Interviewer: The target is a RelE/StbE addiction module toxin from Methanomicrobiales: MSKFTLLISKGAERDLAQLPKFARRSLEVAFAELELLENPREKLGPLKGRAKGLYSLRTGEYRAILEIFDNKLMLLVIEAGHRKTIYRKYQS

The starting nanobody binder, numbered sequentially, is: QLQLVESGGGLVQAGGSMRLSCAASRNIDNYIMGWHRQAPGKQRELVAKIFLDLTNYADSVKGRFTISRDNTKNTVYLQMNSLKVEDTAVYYCAAKEILRGRTYWGQGTQVTVSS

Computed backbone of the complex, before any changes:
Amino acid sequence: MSKFTLLISKGAERDLAQLPKFARRSLEVAFAELELLENPREKLGPLKGRAKGLYSLRTGEYRAILEIFDNKLMLLVIEAGHRKTIYRKYQS
Amino acid sequence: QLQLVESGGGLVQAGGSMRLSCAASRNIDNYIMGWHRQAPGKQRELVAKIFLDLTNYADSVKGRFTISRDNTKNTVYLQMNSLKVEDTAVYYCAAKEILRGRTYWGQGTQVTVSS
């Protein structure tokens, strides 16, 4: 089993900074927990439709969107926000 | 700045046990804490990670090494059992900030396993 490193894009950093403090902390904890998993896909939901190939991580009413690069053992967080905002953009 | 100070290294016979400690200068709840090691002529490799109550280990140490933490002392431990000569290395404590990606390193402690 490969071990992934989690990275946060500049766009996702800006998204996180705009969230309530409690939501930012919840996502931070979820990201750290995700990095410790041997199989991070166990906690990720694959997106469908035009967002096929992307994954979501959920905590309460909030979501983060990730790309997975298996050849680099990298998880990249590309976006974060409230589920309603994310749902409108990525899930029809 | 986060400062990390390792202790507990030394000389031990193969089959023996040793516990390493890493004292952090502040609370560690926001960091992925870990142990890495570097043997002479080799690249530094991950040994174990811990965040809150979750742990992960390199395959080479599973079942022999245990990472743990004491929140009241801002300290992380590595209990090393059934030591082998190939465990000989300098062991480094590391702390990774998740949101900013910065990693802080200790200066290392030598562990030498003799046959």

Designer: However plausible, the structures and binding effects here are predictions, not measurements.

Interviewer: Is the Ile32→Trp, Asn56→Val variant a poorer binder than the starting design?

Designer: Yes, it is predicted to be far poorer. Ile32 in CDR1 nestles against the target's Ala32, Glu35 and Leu36, while Asn56 in CDR2 hydrogen-bonds to that leucine's backbone. Tryptophan may be too bulky, and valine's side chain cannot hydrogen-bond. The variant has no reliable placement, so the start remains the running best.

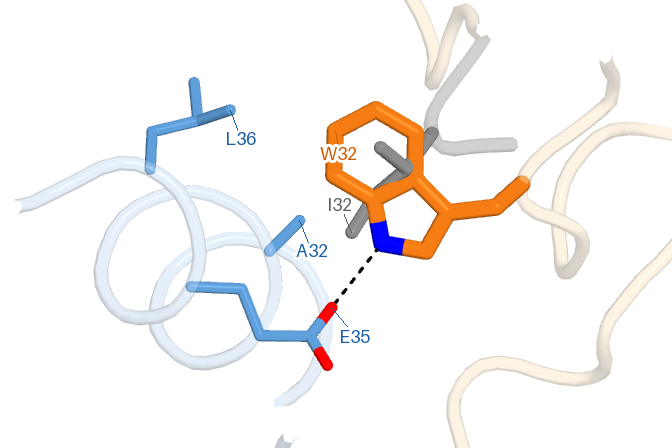
Ile32→Trp beside target Ala32, Glu35 and Leu36, with the old side chain gray, the new orange and target residues blue. In every panel, a dashed line is a polar contact in that particular model; the description keeps to bonds found in a majority of the models.

Interviewer: Is the binder improved by Phe51→Met with Tyr57→Leu?

Designer: It appears not; predicted binding worsens sharply, and the pose becomes uncertain. Of these CDR2 residues, Phe51 covers the target's hydrophobic Val29, Ala32 and Leu36, while Tyr57 makes no lasting contact. Losing the Phe51 ring may be responsible, though this step doesn't isolate it.

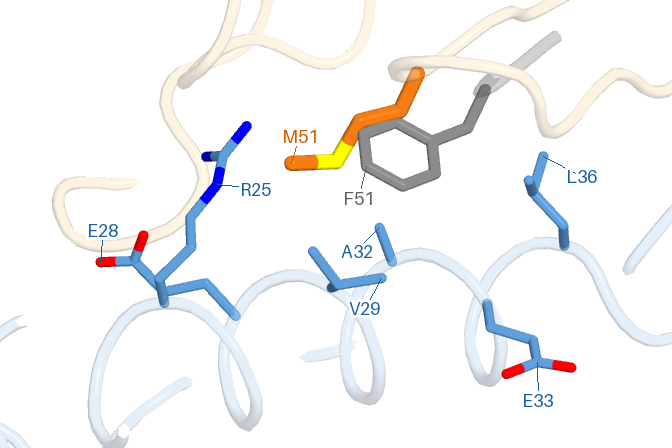
Phe51→Met near target Val29, Ala32 and Leu36.

Interviewer: Tell me whether Lys96→Leu affects binding.

Designer: It seems to: modelled binding weakens greatly. Lys96 in CDR3 forms a salt bridge with target Glu35 and a hydrogen bond to the backbone of target Leu6. Leucine's side chain can do neither, and no convincing complex emerges.

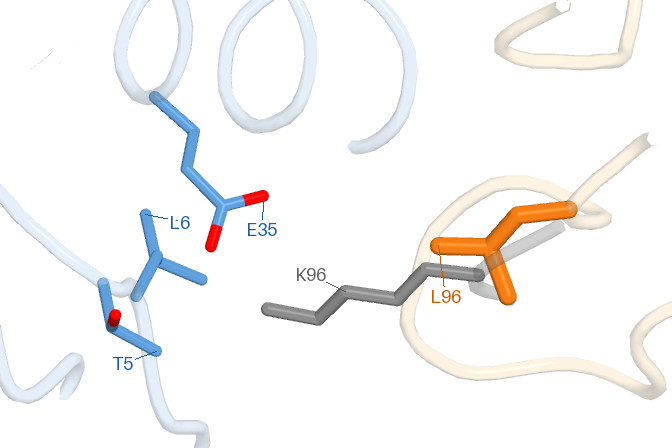
Lys96→Leu beside target Thr5, Leu6 and Glu35.

Interviewer: Does Phe51→Ser make a poorer binder?

Designer: Yes, far poorer in the prediction, with no dependable pose. Small, polar serine probably cannot cover the target's Val29, Ala32 and Leu36 as phenylalanine does.

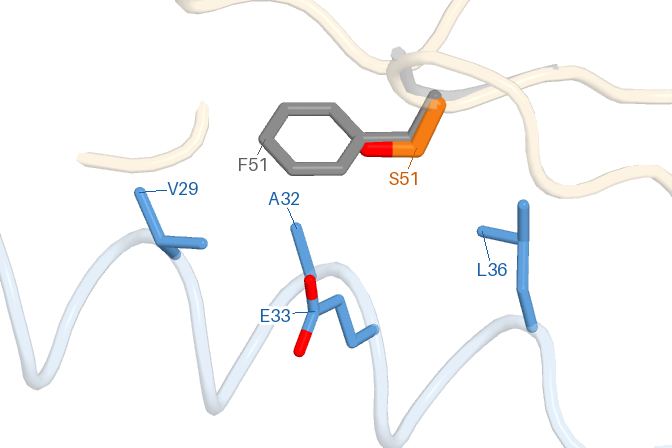
Phe51→Ser laid onto the earlier pose, near target Val29, Ala32 and Leu36.

Interviewer: Do Asn30→Tyr and Lys96→Asp improve the binder?

Designer: Apparently not; computed binding falls steeply. Asn30 in CDR1 hydrogen-bonds to target Arg25, which tyrosine may disrupt, and aspartate at 96 would face the like charge of target Glu35. Either could explain why the variant cannot be placed reliably.

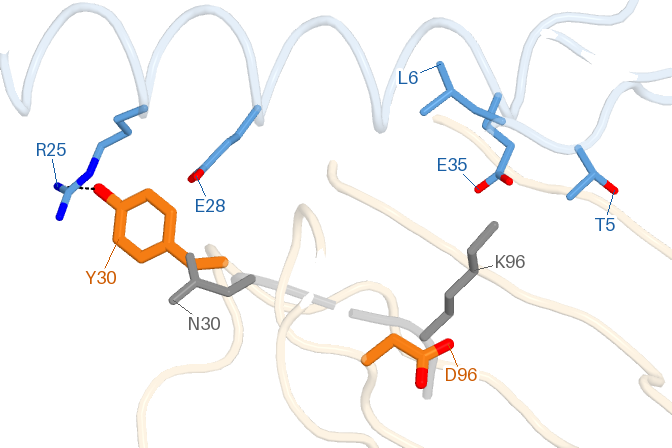
Asn30→Tyr and Lys96→Asp with target Leu6, Arg25 and Glu35.

Interviewer: Tell me whether Leu54→Met affects binding.

Designer: It seems to: predicted binding improves. Leu54 in CDR2 rests against target Glu33. Methionine keeps that contact and also reaches target Leu36, plausibly because it is longer and more flexible. This becomes the running best.

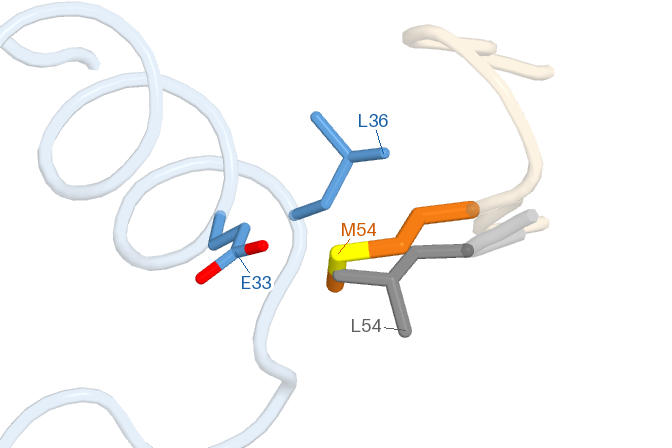
Leu54→Met beside target Glu33 and Leu36.

Interviewer: Is the Tyr57→Asp, Leu99→Phe variant poorer than that running best?

Designer: Yes, it is expected to bind far worse, and its position is unresolved. Leu99 in CDR3 lies against the target's Arg24, Glu28 and Phe31, where a ring may not fit. Binder Tyr57 has no consistent contact, but aspartate there could disturb the nanobody itself.

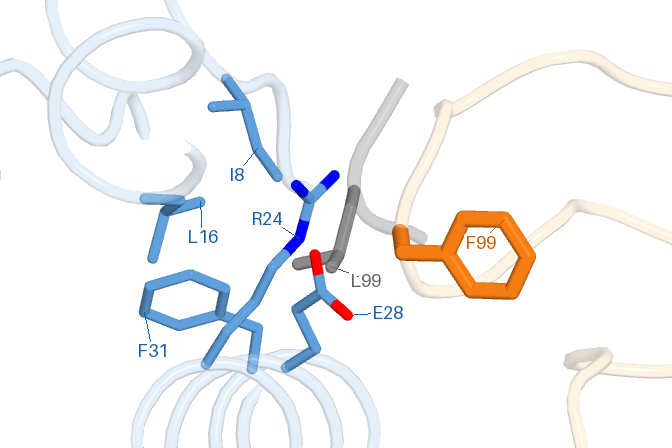
Leu99→Phe near target Arg24, Glu28 and Phe31.

Interviewer: Is the binder improved by Met54→Val?

Designer: It appears not; modelled binding is much worse, with no clear docking arrangement. Short, branched valine probably cannot span the target's Glu33 and Leu36, so methionine stays.

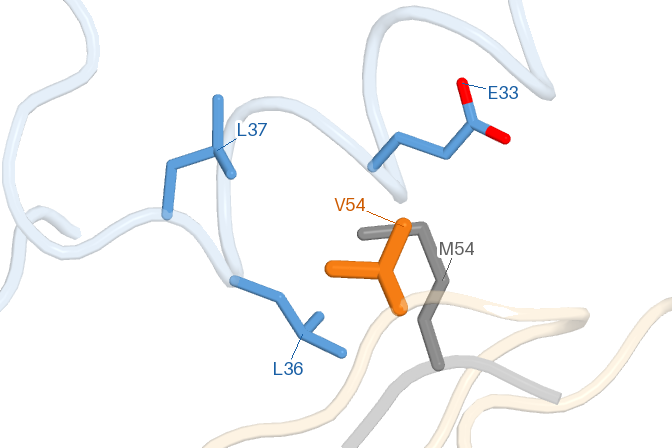
Met54→Val beside target Glu33, Leu36 and Leu37.

Interviewer: Do Asn56→His and Leu99→Asn affect binding?

Designer: They seem to: predicted binding drops sharply, leaving no trustworthy pose. Histidine may miss Asn56's hydrogen bond to the target's Leu36 backbone, and polar asparagine at 99 probably suits target Phe31 less than leucine does.

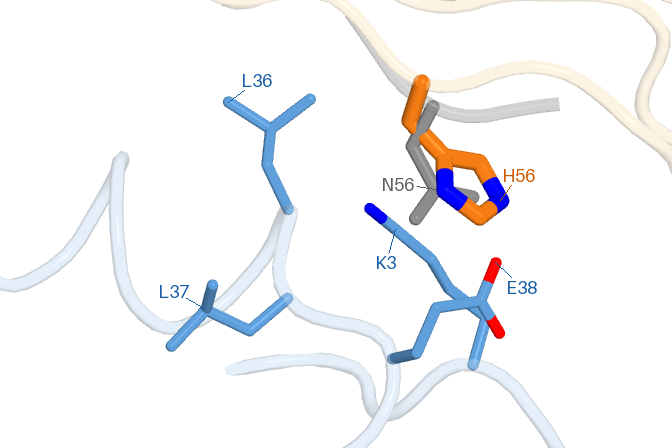
Asn56→His near target Leu36, Leu37 and Glu38.

Interviewer: Is the Phe51→Leu, Leu52→Val variant a poorer binder?

Designer: Yes, much poorer as modelled, and its placement is uncertain. Leu52 in CDR2 only grazes target Arg25, so suspicion falls on losing the ring over target Val29, Ala32 and Leu36. That fits the other mutations at 51, although valine may contribute.

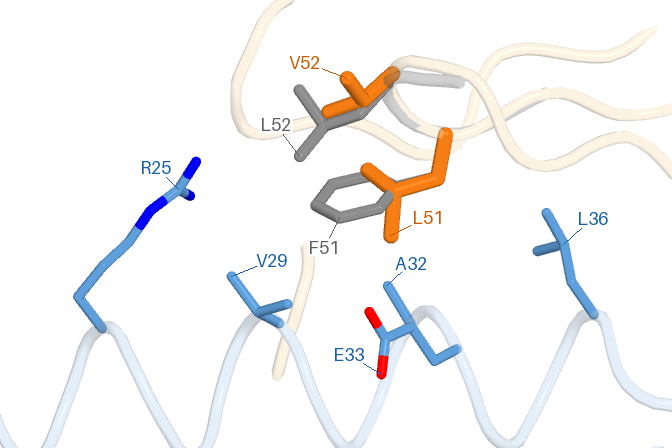
Phe51→Leu and Leu52→Val laid onto the earlier pose, near target Arg25, Val29, Ala32 and Leu36.

Interviewer: Is the binder improved by Lys96→Arg with Gly101→Asn?

Designer: It appears so; predicted binding strengthens. Arginine, still positive, preserves lysine's bonds to target Glu35 and the Leu6 backbone. In CDR3, Gly101 has no stable contact, whereas asparagine touches target Leu7 and Ile8 and hydrogen-bonds to the latter's backbone. Binder Ile98 also trades target Glu28 for Leu6. Either mutation could account for the gain, and both carry forward.

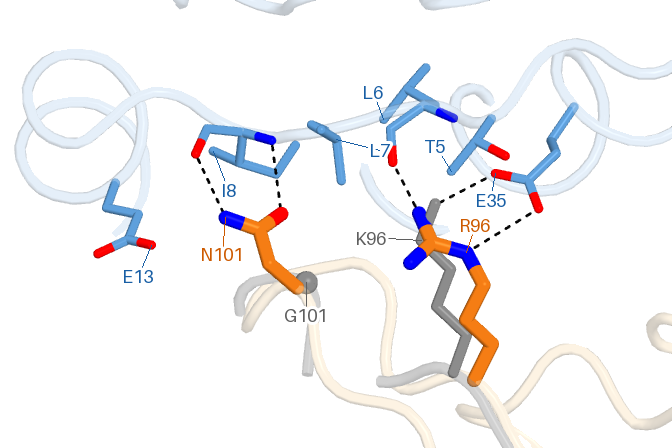
Lys96→Arg and Gly101→Asn with target Leu6, Leu7, Ile8 and Glu35.

Interviewer: Tell me whether Lys49→Gln with Glu97→Asp affects binding.

Designer: It seems to: computed binding improves. Lys49 in CDR2 makes a salt bridge with target Glu35 and touches Leu36; glutamine instead meets target Lys3. Glu97 in CDR3 has no steady partner, while aspartate sits near the like-charged target Glu28. Binder Phe51 and Ile98 gain contact with target Glu33 and Glu35 respectively, but binder Asp29's backbone loses a hydrogen bond to target Arg25. These mixed changes don't readily explain the gain. Both mutations join the running best.

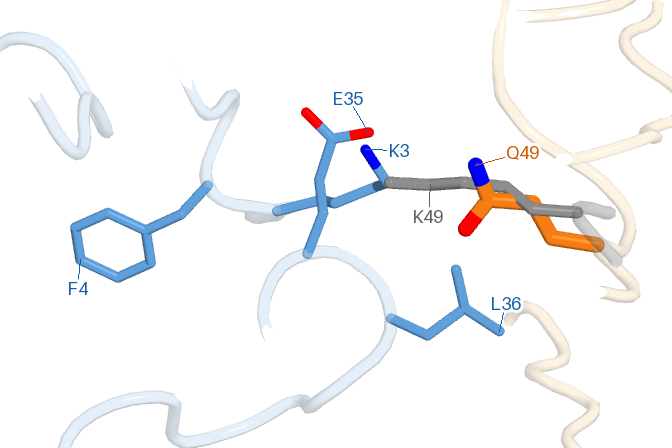
Lys49→Gln near target Lys3, Glu35 and Leu36.

Interviewer: Is the Asp29→Arg, Leu99→Ile variant poorer than the running best?

Designer: Yes, it is predicted to be poorer. CDR1 position 29 only brushes target Arg25 with either residue. Isoleucine at 99 keeps target Glu28 and Phe31 but loses Arg24. Its different branching may be the cost, though the charge reversal at 29 could matter too.

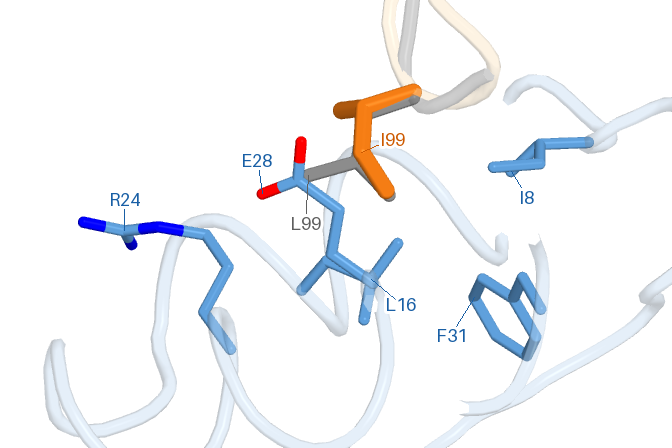
Leu99→Ile near target Arg24, Glu28 and Phe31.

Interviewer: Does Arg96→Phe improve the binder?

Designer: It appears not; expected binding worsens greatly, with no credible pose. Phenylalanine offers bulk, but neither a charge for target Glu35 nor a hydrogen-bond donor for the target's Leu6 backbone.

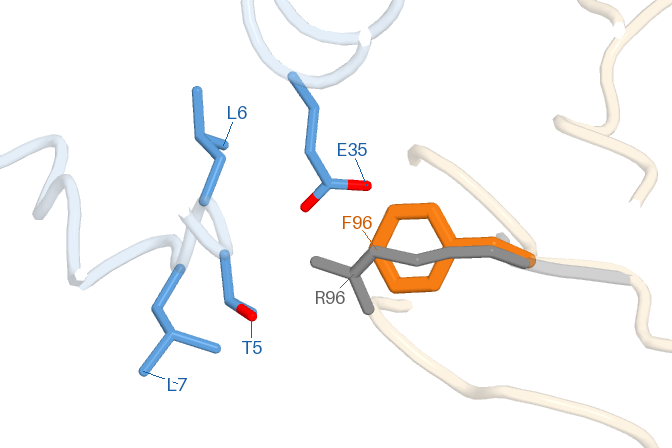
Arg96→Phe laid onto the earlier pose, beside target Leu6 and Glu35.

Interviewer: Tell me whether Gln49→Val with Arg96→Val affects binding.

Designer: It seems to: modelled binding is far weaker, and the complex is ill-defined. Valine at 49 may not reach target Lys3, and at 96 it cannot reproduce arginine's bonds to target Glu35 and Leu6. Earlier steps suggest the latter could suffice.

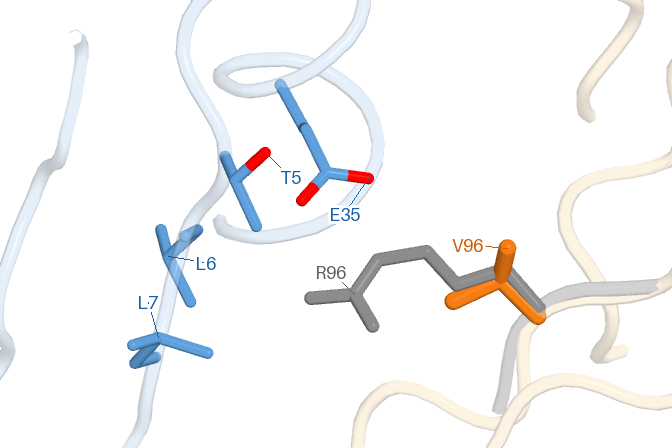
Arg96→Val laid onto the earlier pose, beside target Leu6 and Glu35.

Interviewer: Is the Arg96→Asn variant a poorer binder?

Designer: Yes, far poorer by prediction. Asparagine hydrogen-bonds to target Glu35 but loses the salt bridge and the bond to the target's Leu6 backbone. Binder Phe51 also loses target Glu33, and binder Ile98 loses target Leu6 and Glu35. Polarity without length and charge seems insufficient.

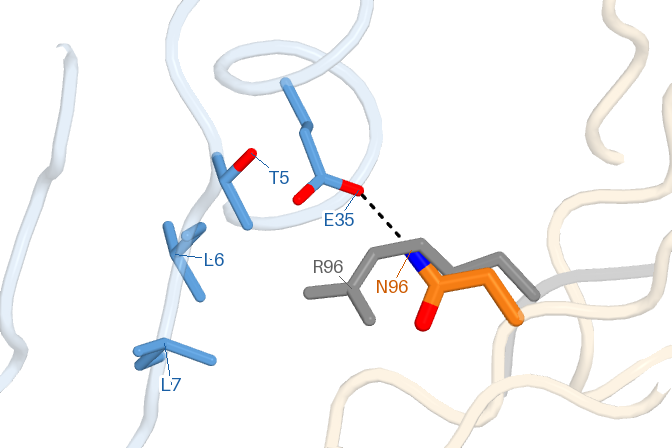
Arg96→Asn beside target Leu6 and Glu35.

Interviewer: Which design is best overall?

Designer: The one carrying Lys49→Gln, Leu54→Met, Lys96→Arg, Glu97→Asp and Gly101→Asn, which has a confidently modelled interface and is predicted to bind far better than the start: QLQLVESGGGLVQAGGSMRLSCAASRNIDNYIMGWHRQAPGKQRELVAQIFLDMTNYADSVKGRFTISRDNTKNTVYLQMNSLKVEDTAVYYCAARDILRNRTYWGQGTQVTVSS

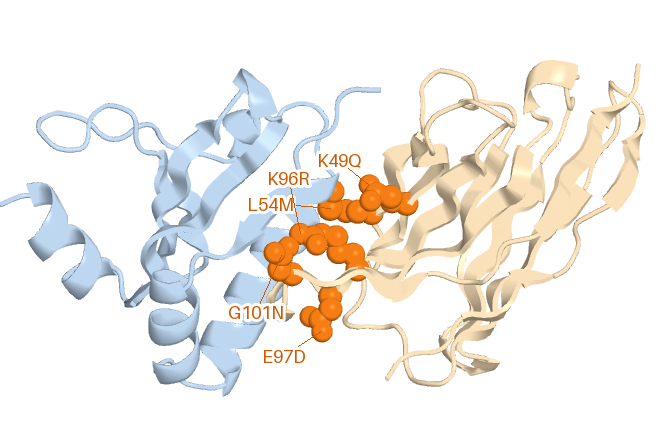
The final complex, with the target pale blue, the binder pale orange and side chains that differ from the start as orange spheres.

Interviewer: What does this target want from a binder?

Designer: The predictions favor a long, positive side chain at binder position 96, linking the target's helical Glu35 to its strand at Leu6. They also favor hydrophobic cover from binder Ile32, Phe51, Met54, Ile98 and Leu99 along the target's helical surface between Arg24 and Leu36, particularly a ring at 51 and methionine's reach at 54.

Around that core, the best design pairs binder Asn30 with target Arg25 and framework Lys62 with target Glu38. Binder Leu46 and Gln49 meet target Lys3, and binder Asn101 retains only its contact with target Leu7. The separate benefits of Gln49, Asp97, Asn101 and arginine over lysine at 96 remain unknown.

In the binder, the predictions argue against neutral or acidic residues at 96, removing the ring at 51 and shortening 54. Replacing Ile32, Asn56 or Leu99 also looks risky, though that evidence comes only from paired mutations.